# Designing a nanobody against the YopX protein domain-containing protein

The target is the YopX protein domain-containing protein from Paenibacillus, possibly one domain of it.

Target sequence: MRGYRFRGKRLDNGEWVFGFGAFIWEDDGVKRAEIYSTCGVYDVDPETVGQYTGKKDEEKNEIFDGDKLYAPGNLDADLQYVGTVEWDDNDNRWEVASFHGRFEYIPDGCVVHGNRWDNPDLLGSEKV

Starting nanobody: EVQLVESGGGLVQAGGSLRLSCVASGIIFSDYIMAWYRQPPGNERDWVATILGEDAGYADSVKGRFTVSRDNAKNTLYLQMNSLEPEDTATYYCWDVQNRIWGQGTLVTVSS

Predicted starting complex, target first:
């Protein structure tokens, strides 16, 4: 697998940085994280660190841990929330989960439309 | 007017099989996301299965026993239920995620 493997939000400006490595550690009970890129090493919010899933969406965007996936509805302008990308440690797989359903893999036909940190309130999380 | 109509429920002995159908009317059946839910007597509706195109997800309690599928030419969503147990007794509903419409339900009773 080539290209970026990790991302995180920089502590200094809140922007996403992408790199080939991530390091997360505790210092006196406080989590810290760094993303290693070809342009440098960046201190990032450890809660935002996520791995590239190895899969691209229908628009060729890389799908990362925490991304919100959508699919086209019957109307061209309407996107239907499919779920949020999560890693399942028990079965060592990527899952896509919402309040009302779960896929044990990343389904085809989706586009990335936000993520859990930038878009915590983006629709589709309500109970049916 | 959009309607979803479930059918195929009935009384079956444990270990048996049933195939439920959900026929849509008043819309073109091309929604990417459809789901099956069930409501056991005296309980809340529980998620059973979701289908997106040809991709499917299942609740842990039915995984390996139930299969969701669809036939867009017939405007029909299916739920194949195998190895039925008394705990599968419930009213089964289809759910159109985009239009937020429930069907009226079909009762499945699994006897010991």
């Amino acid at each position: 697998m080539r290209g970026y493997r990790f991302r995180g939000k920089r502590l200094d400006n809140g922007e996403w940085v992408f790199g080939f490595g991530a390091f997360i550690w505790e210092d006196d009970g406080v989590k810290r994280a760094e993303i290693y890129s070809t342009c440098g090493v960046y201190d990032v919010d450890p809660e935002t660190v996520g791995q590239y899933t190895g899969k691209k969406d229908e628009e060729k965007n890389e799908i990362f841990d925490g991304d919100k996936l959508y699919a086209p509805g019957n109307l061209d302008a309407d996107l239907q929330y499919v779920g949020t990308v999560e890693w399942d440690d028990n079965d060592n797989r990527w899952e896509v989960a919402s309040f009302h359903g779960r896929f044990e893999y990343i389904p085809d036909g989706c586009v990335v439309h936000g993520n859990r940190w930038d878009n915590p309130d983006l629709l589709g999380s309500e109970k049916v | 007017e959009v309607q979803l109509v479930e059918s195929g429920g009935g009384l079956v002995q444990a270990g048996g099989s049933l195939r439920l159908s959900c026929v849509a009317s008043g819309i073109i059946f091309s929604d990417y996301i459809m789901a099956w839910y069930r409501q056991p007597p005296g309980n809340e509706r529980d998620w059973v299965a979701t289908i997106l195109g040809e991709d499917a997800g299942y609740a842990d309690s039915v995984k390996g026993r139930f299969t969701v599928s669809r036939d867009n030419a017939k405007n029909t969503l299916y739920l194949q239920m195998n190895s039925l147990e008394p705990e599968d007794t419930a009213t089964y509903y289809c759910w159109d995620v985009q239009n937020r419409i429930w069907g009226q339900g079909t009762l499945v009773t699994v006897s010991s």

Nothing here is measured in a lab: the structures are predicted, and each effect is called from how a structure prediction model scores the interface. Residues are numbered sequentially along each chain.

## Step 1: Y32W and W95L

As a result of Y32W and W95L, predicted affinity toward the target is neither gained nor lost. Y32, in CDR1, only grazes target P72 and Q80, and the larger tryptophan does the same. W95, in CDR3, rests against target V128, and leucine keeps that contact. A plausible reading is that V128 accepts either greasy side chain. The starting design remains the current lead.

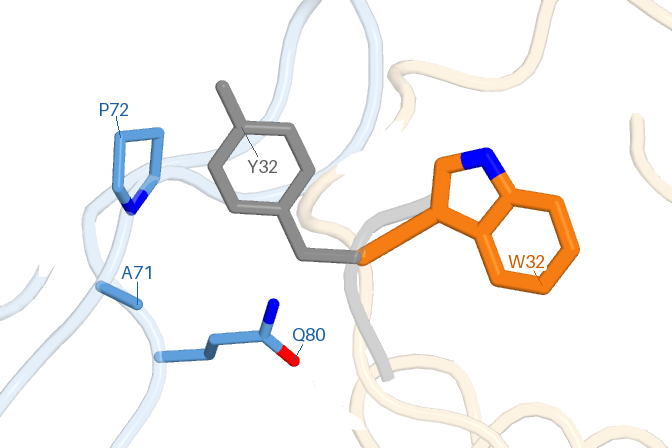
Y32W in close-up, with the old side chain in gray, the new one in orange and target residues A71, P72 and Q80 in blue. Dashes in these pictures mark polar contacts in a single prediction; the description keeps to bonds found in a majority of the models.

## Step 2: D55E and G57Y

It is binding to the target that is assessed for the D55E and G57Y variant, and it is predicted to bind far less strongly than the current lead. Both positions are in CDR2. D55 touches target F103, Y105 and P107, and its side chain hydrogen-bonds to Y105 and to the backbone of D108, although its negative charge also lies close to that of D108. G57 lightly touches target R102 and F103. The variant's placement is not reliable, so its new contacts can't be read. Glutamate keeps the negative charge on a longer side chain and tyrosine adds bulk where there was none; either may be at fault. The lead is unchanged.

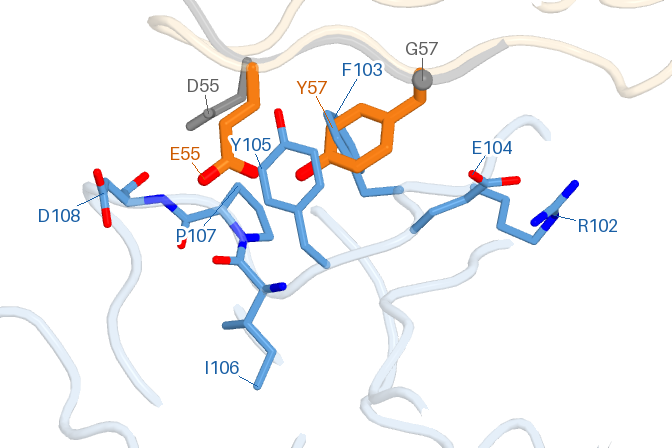
D55E and G57Y, with the variant laid onto the earlier design's pose, near target residues R102, F103, Y105 and D108.

## Step 3: A56V and Q98V

Carrying A56V and Q98V, the binder is predicted to bind worse than the current lead. In CDR2, A56 hydrogen-bonds to target Y105 through its own backbone. In CDR3, Q98 lies against target G73 and Q80, and its side chain hydrogen-bonds to the backbone of N74. Valine's side chain cannot form that last bond, which may contribute to the loss. The variant's pose is too uncertain to confirm this, and the two replacements are not separated. The lead stays as it was.

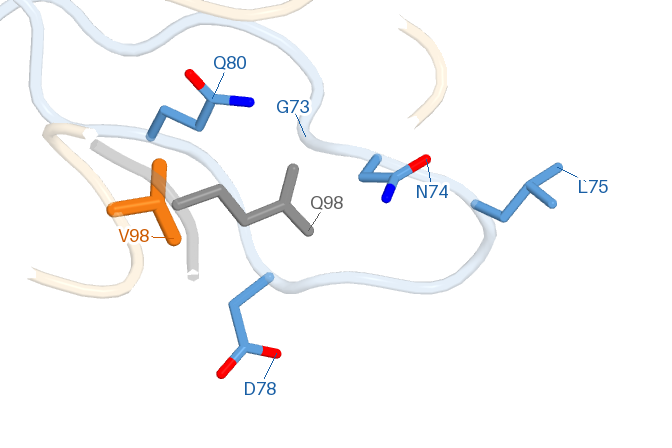
Q98V in close-up, with target residues G73, N74 and Q80.

## Step 4: T50I and L52I

In the presence of T50I and L52I, predicted binding to the target appears greatly diminished. Both residues belong to CDR2. T50 sits against target F103, while L52 reaches A71, V82, F103 and P107, a largely greasy patch. Isoleucine is as hydrophobic as leucine, so lost greasiness is an unlikely explanation for L52I; a poorer fit of shape is possible. The model gives no dependable pose for the pair, and neither replacement can be blamed alone. The starting design is still the lead.

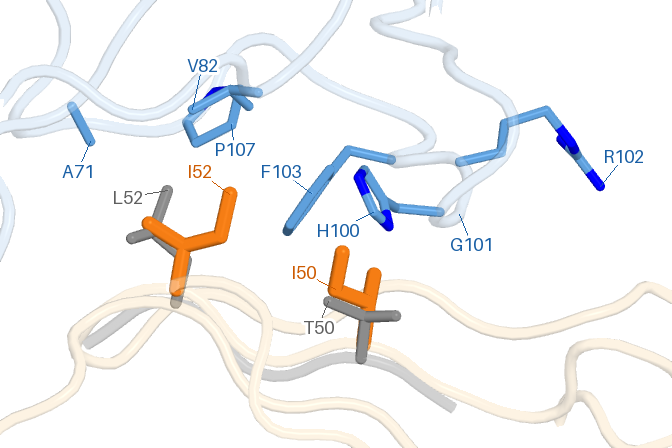
T50I and L52I in close-up, with target residues A71, V82, F103 and P107.

## Step 5: F29L and D55N

As a result of F29L and D55N, predicted affinity toward the target is gained. F29, in CDR1, has no lasting target contact, and neither does leucine. At 55, asparagine still touches target F103, Y105 and P107 and still hydrogen-bonds to the backbone of D108, but the bond to Y105 disappears. Removing a negative charge beside D108 probably relieves repulsion. Elsewhere, the backbone of D31 gains a hydrogen bond to target Q80, while L52 loses F103 and P107, and Q98 loses its bond to N74. This variant becomes the current lead, with both replacements carried forward.

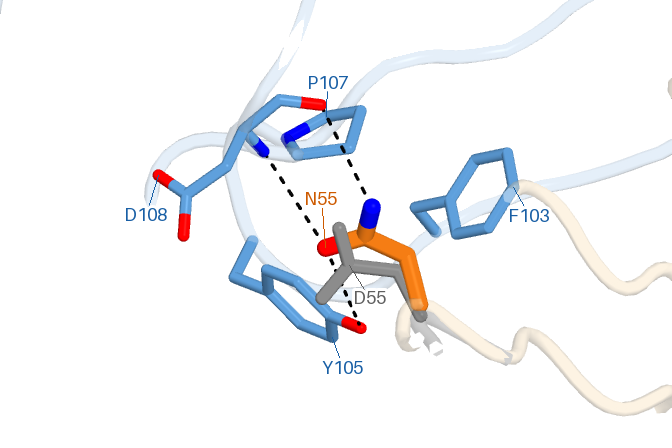
D55N in close-up, with target residues F103, Y105, P107 and D108.

## Step 6: Y32R and R100M

It is binding to the target that is assessed for the Y32R and R100M variant, and it is predicted to bind about as strongly as the current lead. In this lead, Y32 lies against target N74, and arginine does too. R100, in CDR3, forms a salt bridge with target E126 that methionine cannot make. Losing it brings no visible penalty, though W95 gains a contact with H100 that might compensate. The lead does not change.

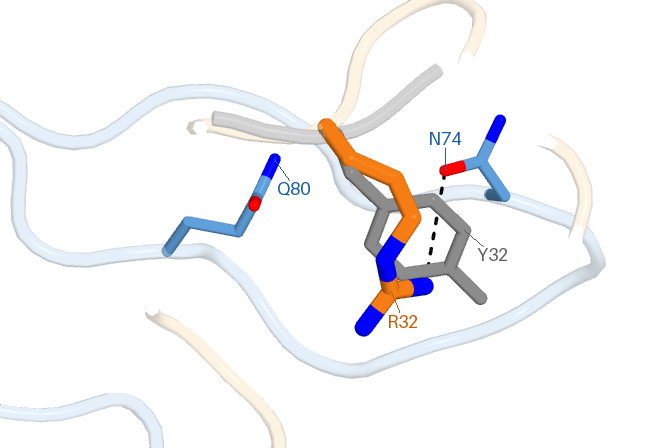
Y32R in close-up, with target residues N74 and Q80.

## Step 7: D31N, N55E and A56T

Carrying D31N, N55E and A56T, the binder is predicted to bind far worse than the current lead. D31 and A56 hydrogen-bond through their backbones to target Q80 and Y105 respectively, while N55 occupies the F103, Y105 and P107 surface and bonds to the backbone of D108. N55E brings a negative charge back towards D108, a likely source of trouble. With three replacements and no trustworthy pose, the blame cannot be assigned firmly. The lead holds.

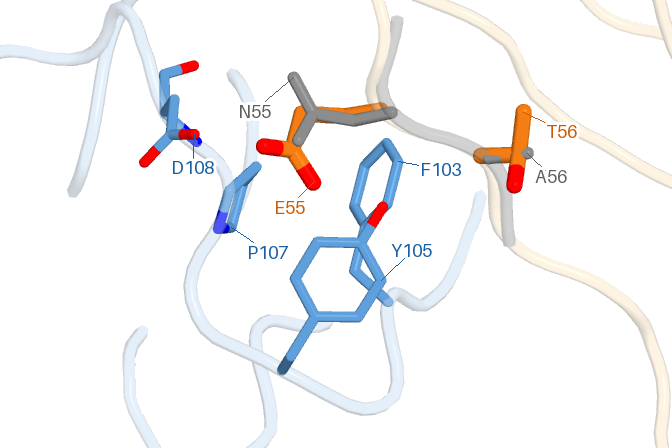
N55E and A56T, with the variant laid onto the earlier design's pose, near target residues F103, Y105, P107 and D108.

## Step 8: D31S and Y32V

In the presence of D31S and Y32V, predicted binding to the target appears essentially unaffected. S31 keeps the backbone hydrogen bond to target Q80 and adds a side-chain bond to N74. V32 still rests on N74, as Y32 does, and W95 gains a contact with F99. These additions bring no predicted benefit, and the contacts do not show why. The lead is kept.

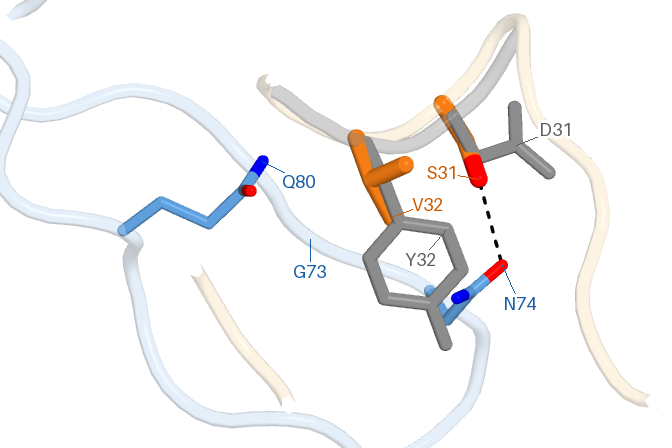
D31S and Y32V in close-up, with target residues G73, N74 and Q80.

## Step 9: N55E and A56I

As a result of N55E and A56I, predicted affinity toward the target is lost by a wide margin. The same two CDR2 contacts are at stake: N55 with its surface around F103, Y105, P107 and D108, and the backbone of A56 with Y105. Glutamate's charge near D108 again offers a reasonable explanation, but isoleucine is also much larger than alanine. The variant has no reliable pose to tell them apart. The lead is unchanged.

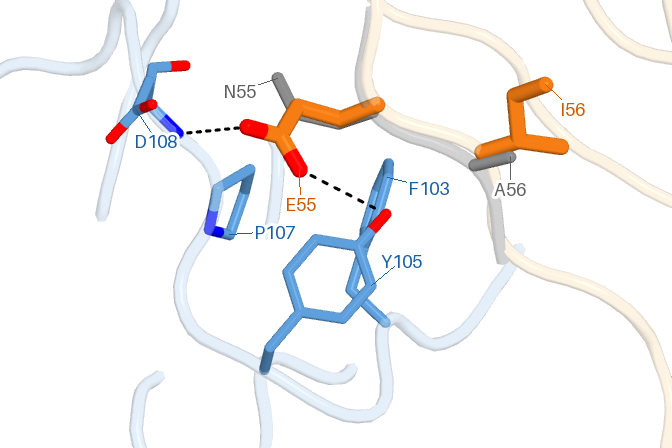
N55E and A56I in close-up, with target residues F103, Y105, P107 and D108.

## Step 10: I28T, W95F and Q98P

It is binding to the target that is assessed for the I28T, W95F and Q98P variant, and it is predicted to bind more strongly than the current lead. The contacts hardly move. I28, in CDR1, only brushes target N74, and T28 has no lasting contact. F95 remains against V128, and P98 remains against Q80. Q98 had already lost its hydrogen bond to N74 in this lead, so proline gives up no such bond. The contacts do not explain the gain, nor show which replacement brings it. All three enter the new lead.

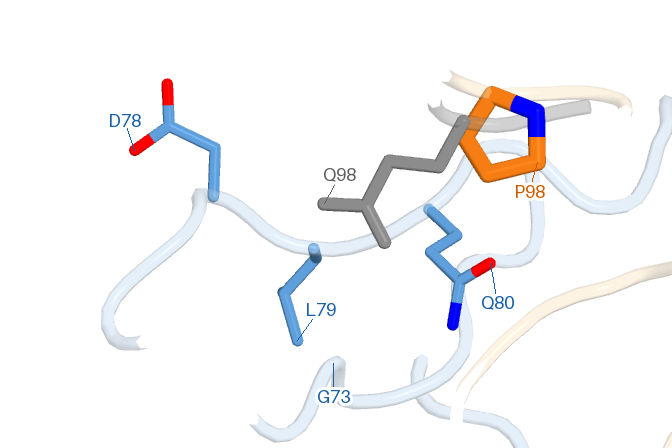
Q98P in close-up, with target residues G73, D78, L79 and Q80.

## Step 11: Y32N and A35V

Carrying Y32N and A35V, the binder is predicted to bind better than the current lead. Y32 merely grazes target Q80 here, whereas the side chain of N32 hydrogen-bonds to both the backbone and the side chain of N74 and rests against that residue. Asparagine's small, polar side chain plausibly suits this polar neighbor. V35, also in CDR1, makes only a slight contact with H100. Nearby, T28 gains contact with N74 and a backbone hydrogen bond to it, and D31 gains contact with G73. The gain belongs to the pair, and both replacements are carried forward in the new lead.

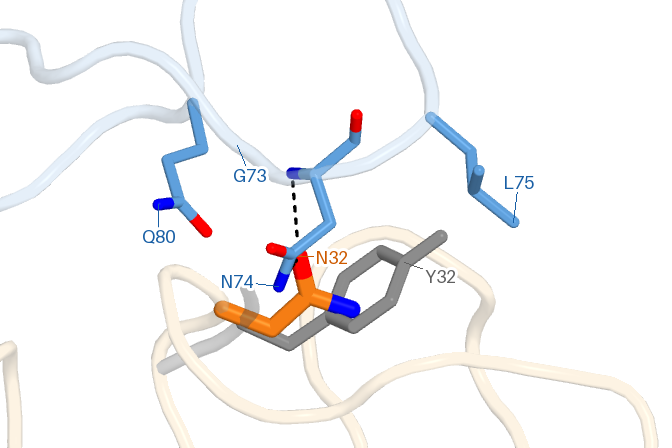
Y32N in close-up, with target residues G73, N74 and Q80.

## Step 12: I33F, G57K and R100Y

In the presence of I33F, G57K and R100Y, predicted binding to the target appears severely diminished. I33, in CDR1, lies against target Q80 and V82 and hydrogen-bonds to Q80 through its backbone. G57 lightly touches R102 and F103, and R100 has no lasting contact to lose. Added bulk at 33 or 57 may be poorly accommodated, but the unreliable pose leaves the cause open. The lead stays in place.

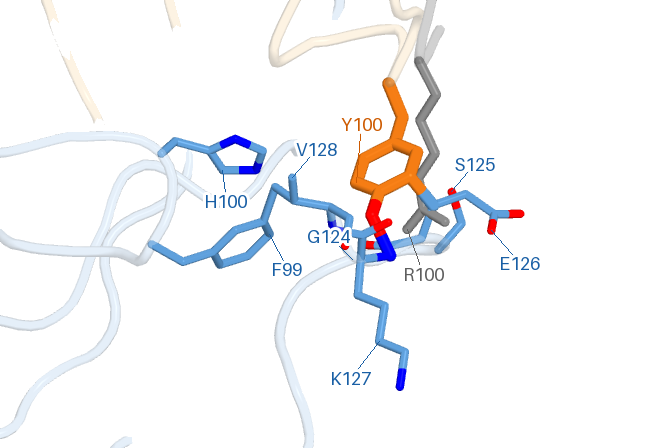
R100Y in close-up, with target residues H100, E126 and V128.

## Step 13: G57N and R100T

As a result of G57N and R100T, predicted affinity toward the target is lost by a large margin. N57 actually gains contacts: its side chain hydrogen-bonds to the backbone of target R102 and touches F103 and E104. Yet D31 loses G73, W47 loses R102, and K63 loses its packing with E104. The side chain added at 57 may disturb these neighbors. Position 100 has no lasting contact before or after. The lead is unchanged.

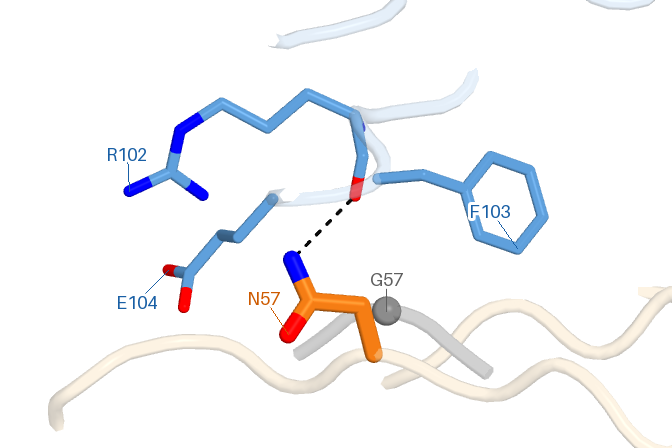
G57N in close-up, with target residues R102, F103 and E104.

## Step 14: A56V and F95Y

It is binding to the target that is assessed for the A56V and F95Y variant, and it is predicted to bind about as strongly as the current lead. V56 keeps the backbone hydrogen bond to target Y105, as expected for a bond that does not use the side chain. F95 touches H100 and V128; Y95 keeps H100 but loses V128, without a visible cost. The lead remains.

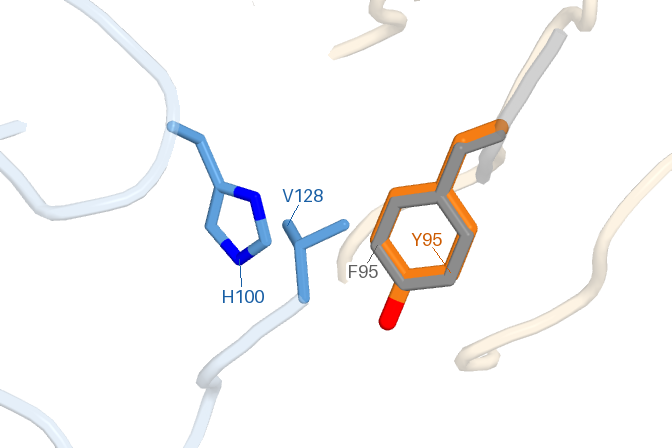
F95Y in close-up, with target residues H100 and V128.

## Step 15: T28Y and N55Q

Carrying T28Y and N55Q, the binder is predicted to bind much like the current lead. Y28 keeps its backbone hydrogen bond to target N74 but not the packing. Q55 still touches Y105 and P107 and still bonds to the backbone of D108, though it gives up F103. L52 picks up F103 and P107, while D31 loses G73. Glutamine is as long as glutamate but uncharged, which suggests that length alone is not the problem at 55. The lead is kept.

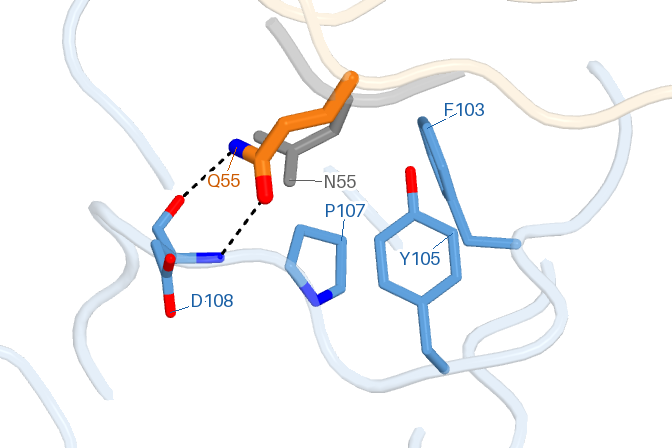
N55Q in close-up, with target residues F103, Y105, P107 and D108.

## Step 16: N55E and P98I

In the presence of N55E and P98I, predicted binding to the target appears drastically diminished. E55 now lies against target F20 instead of the F103 to D108 region, and I98 meets F23 instead of grazing Q80. T28 and N32 lose their packing with N74, and K63 loses its packing with E104. Glutamate's charge is again a plausible cause, but P98I may contribute. The lead stands.

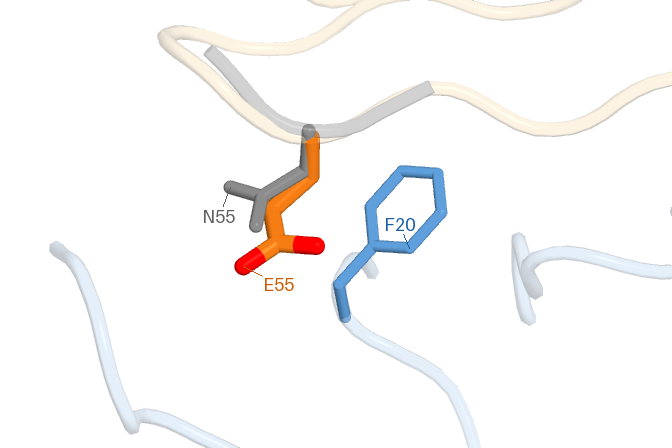
N55E, with the old binder laid onto the new pose, near target residue F20.

## Step 17: V35I and G57S

As a result of V35I and G57S, predicted affinity toward the target is largely lost. I35 makes a firmer contact with target H100, and the side chain of S57 hydrogen-bonds to the backbone of R102 and touches F103. L52 also gains P107. Against that, T28 loses its packing with N74, D31 loses G73, and W47 loses R102. Even a small side chain at 57 may disturb the fit, though V35I is not ruled out. The lead does not change.

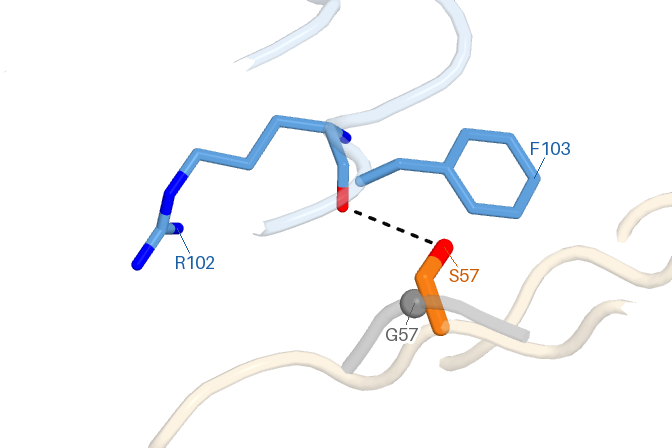
G57S in close-up, with target residues R102 and F103.

## The overall best

The best design is the lead from step 11, carrying I28T, F29L, Y32N, A35V, D55N, W95F and Q98P. It is predicted to bind far better than the starting design.

Final sequence: EVQLVESGGGLVQAGGSLRLSCVASGITLSDNIMVWYRQPPGNERDWVATILGENAGYADSVKGRFTVSRDNAKNTLYLQMNSLEPEDTATYYCFDVPNRIWGQGTLVTVSS

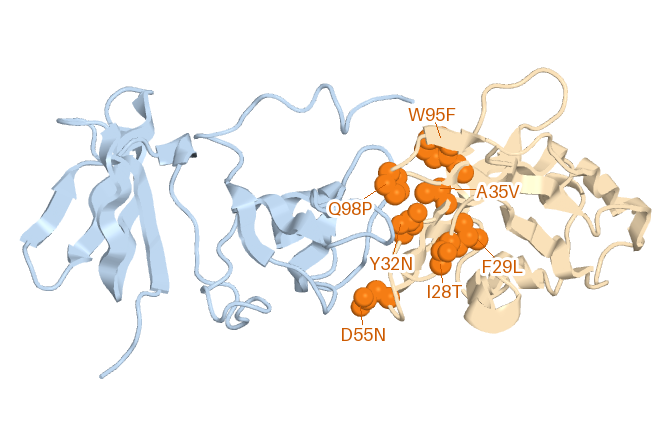
The whole final complex, with the target in pale blue, the binder in pale orange and the side chains that differ from the start as orange spheres.

## What this target wants from a binder

The predictions favor a neutral, polar side chain at binder position 55, facing target F103, Y105, P107 and D108. Asparagine is in the best design and glutamine is tolerated. Glutamate accompanies a large loss every time it appears, always with other replacements, so avoiding a negative charge beside D108 is the best-supported lesson.

Glycine is the safest choice at 57. Tyrosine, lysine, asparagine and serine all appear in variants with large losses, even when new contacts form, though never alone. T50 and L52 are also best kept: their joint change to isoleucine is costly.

In CDR1, N32 suits target N74 in the model, while tryptophan, arginine and valine bring no gain there. I33 covers Q80 and V82, and its one replacement, phenylalanine, comes with a large loss in a triple change.

Some positions are more forgiving. Position 95 accepts several hydrophobic or aromatic side chains near V128 and H100. A56 bonds through its backbone, and valine is tolerated there in the later lead. Proline at 98 belongs to the best design, whereas valine and isoleucine appear only in losing combinations.

W47 against H100, G101 and R102, D60 with R102, and K63 with E104 complete the modelled interface. They are never replaced here, so keeping them is prudent rather than proven.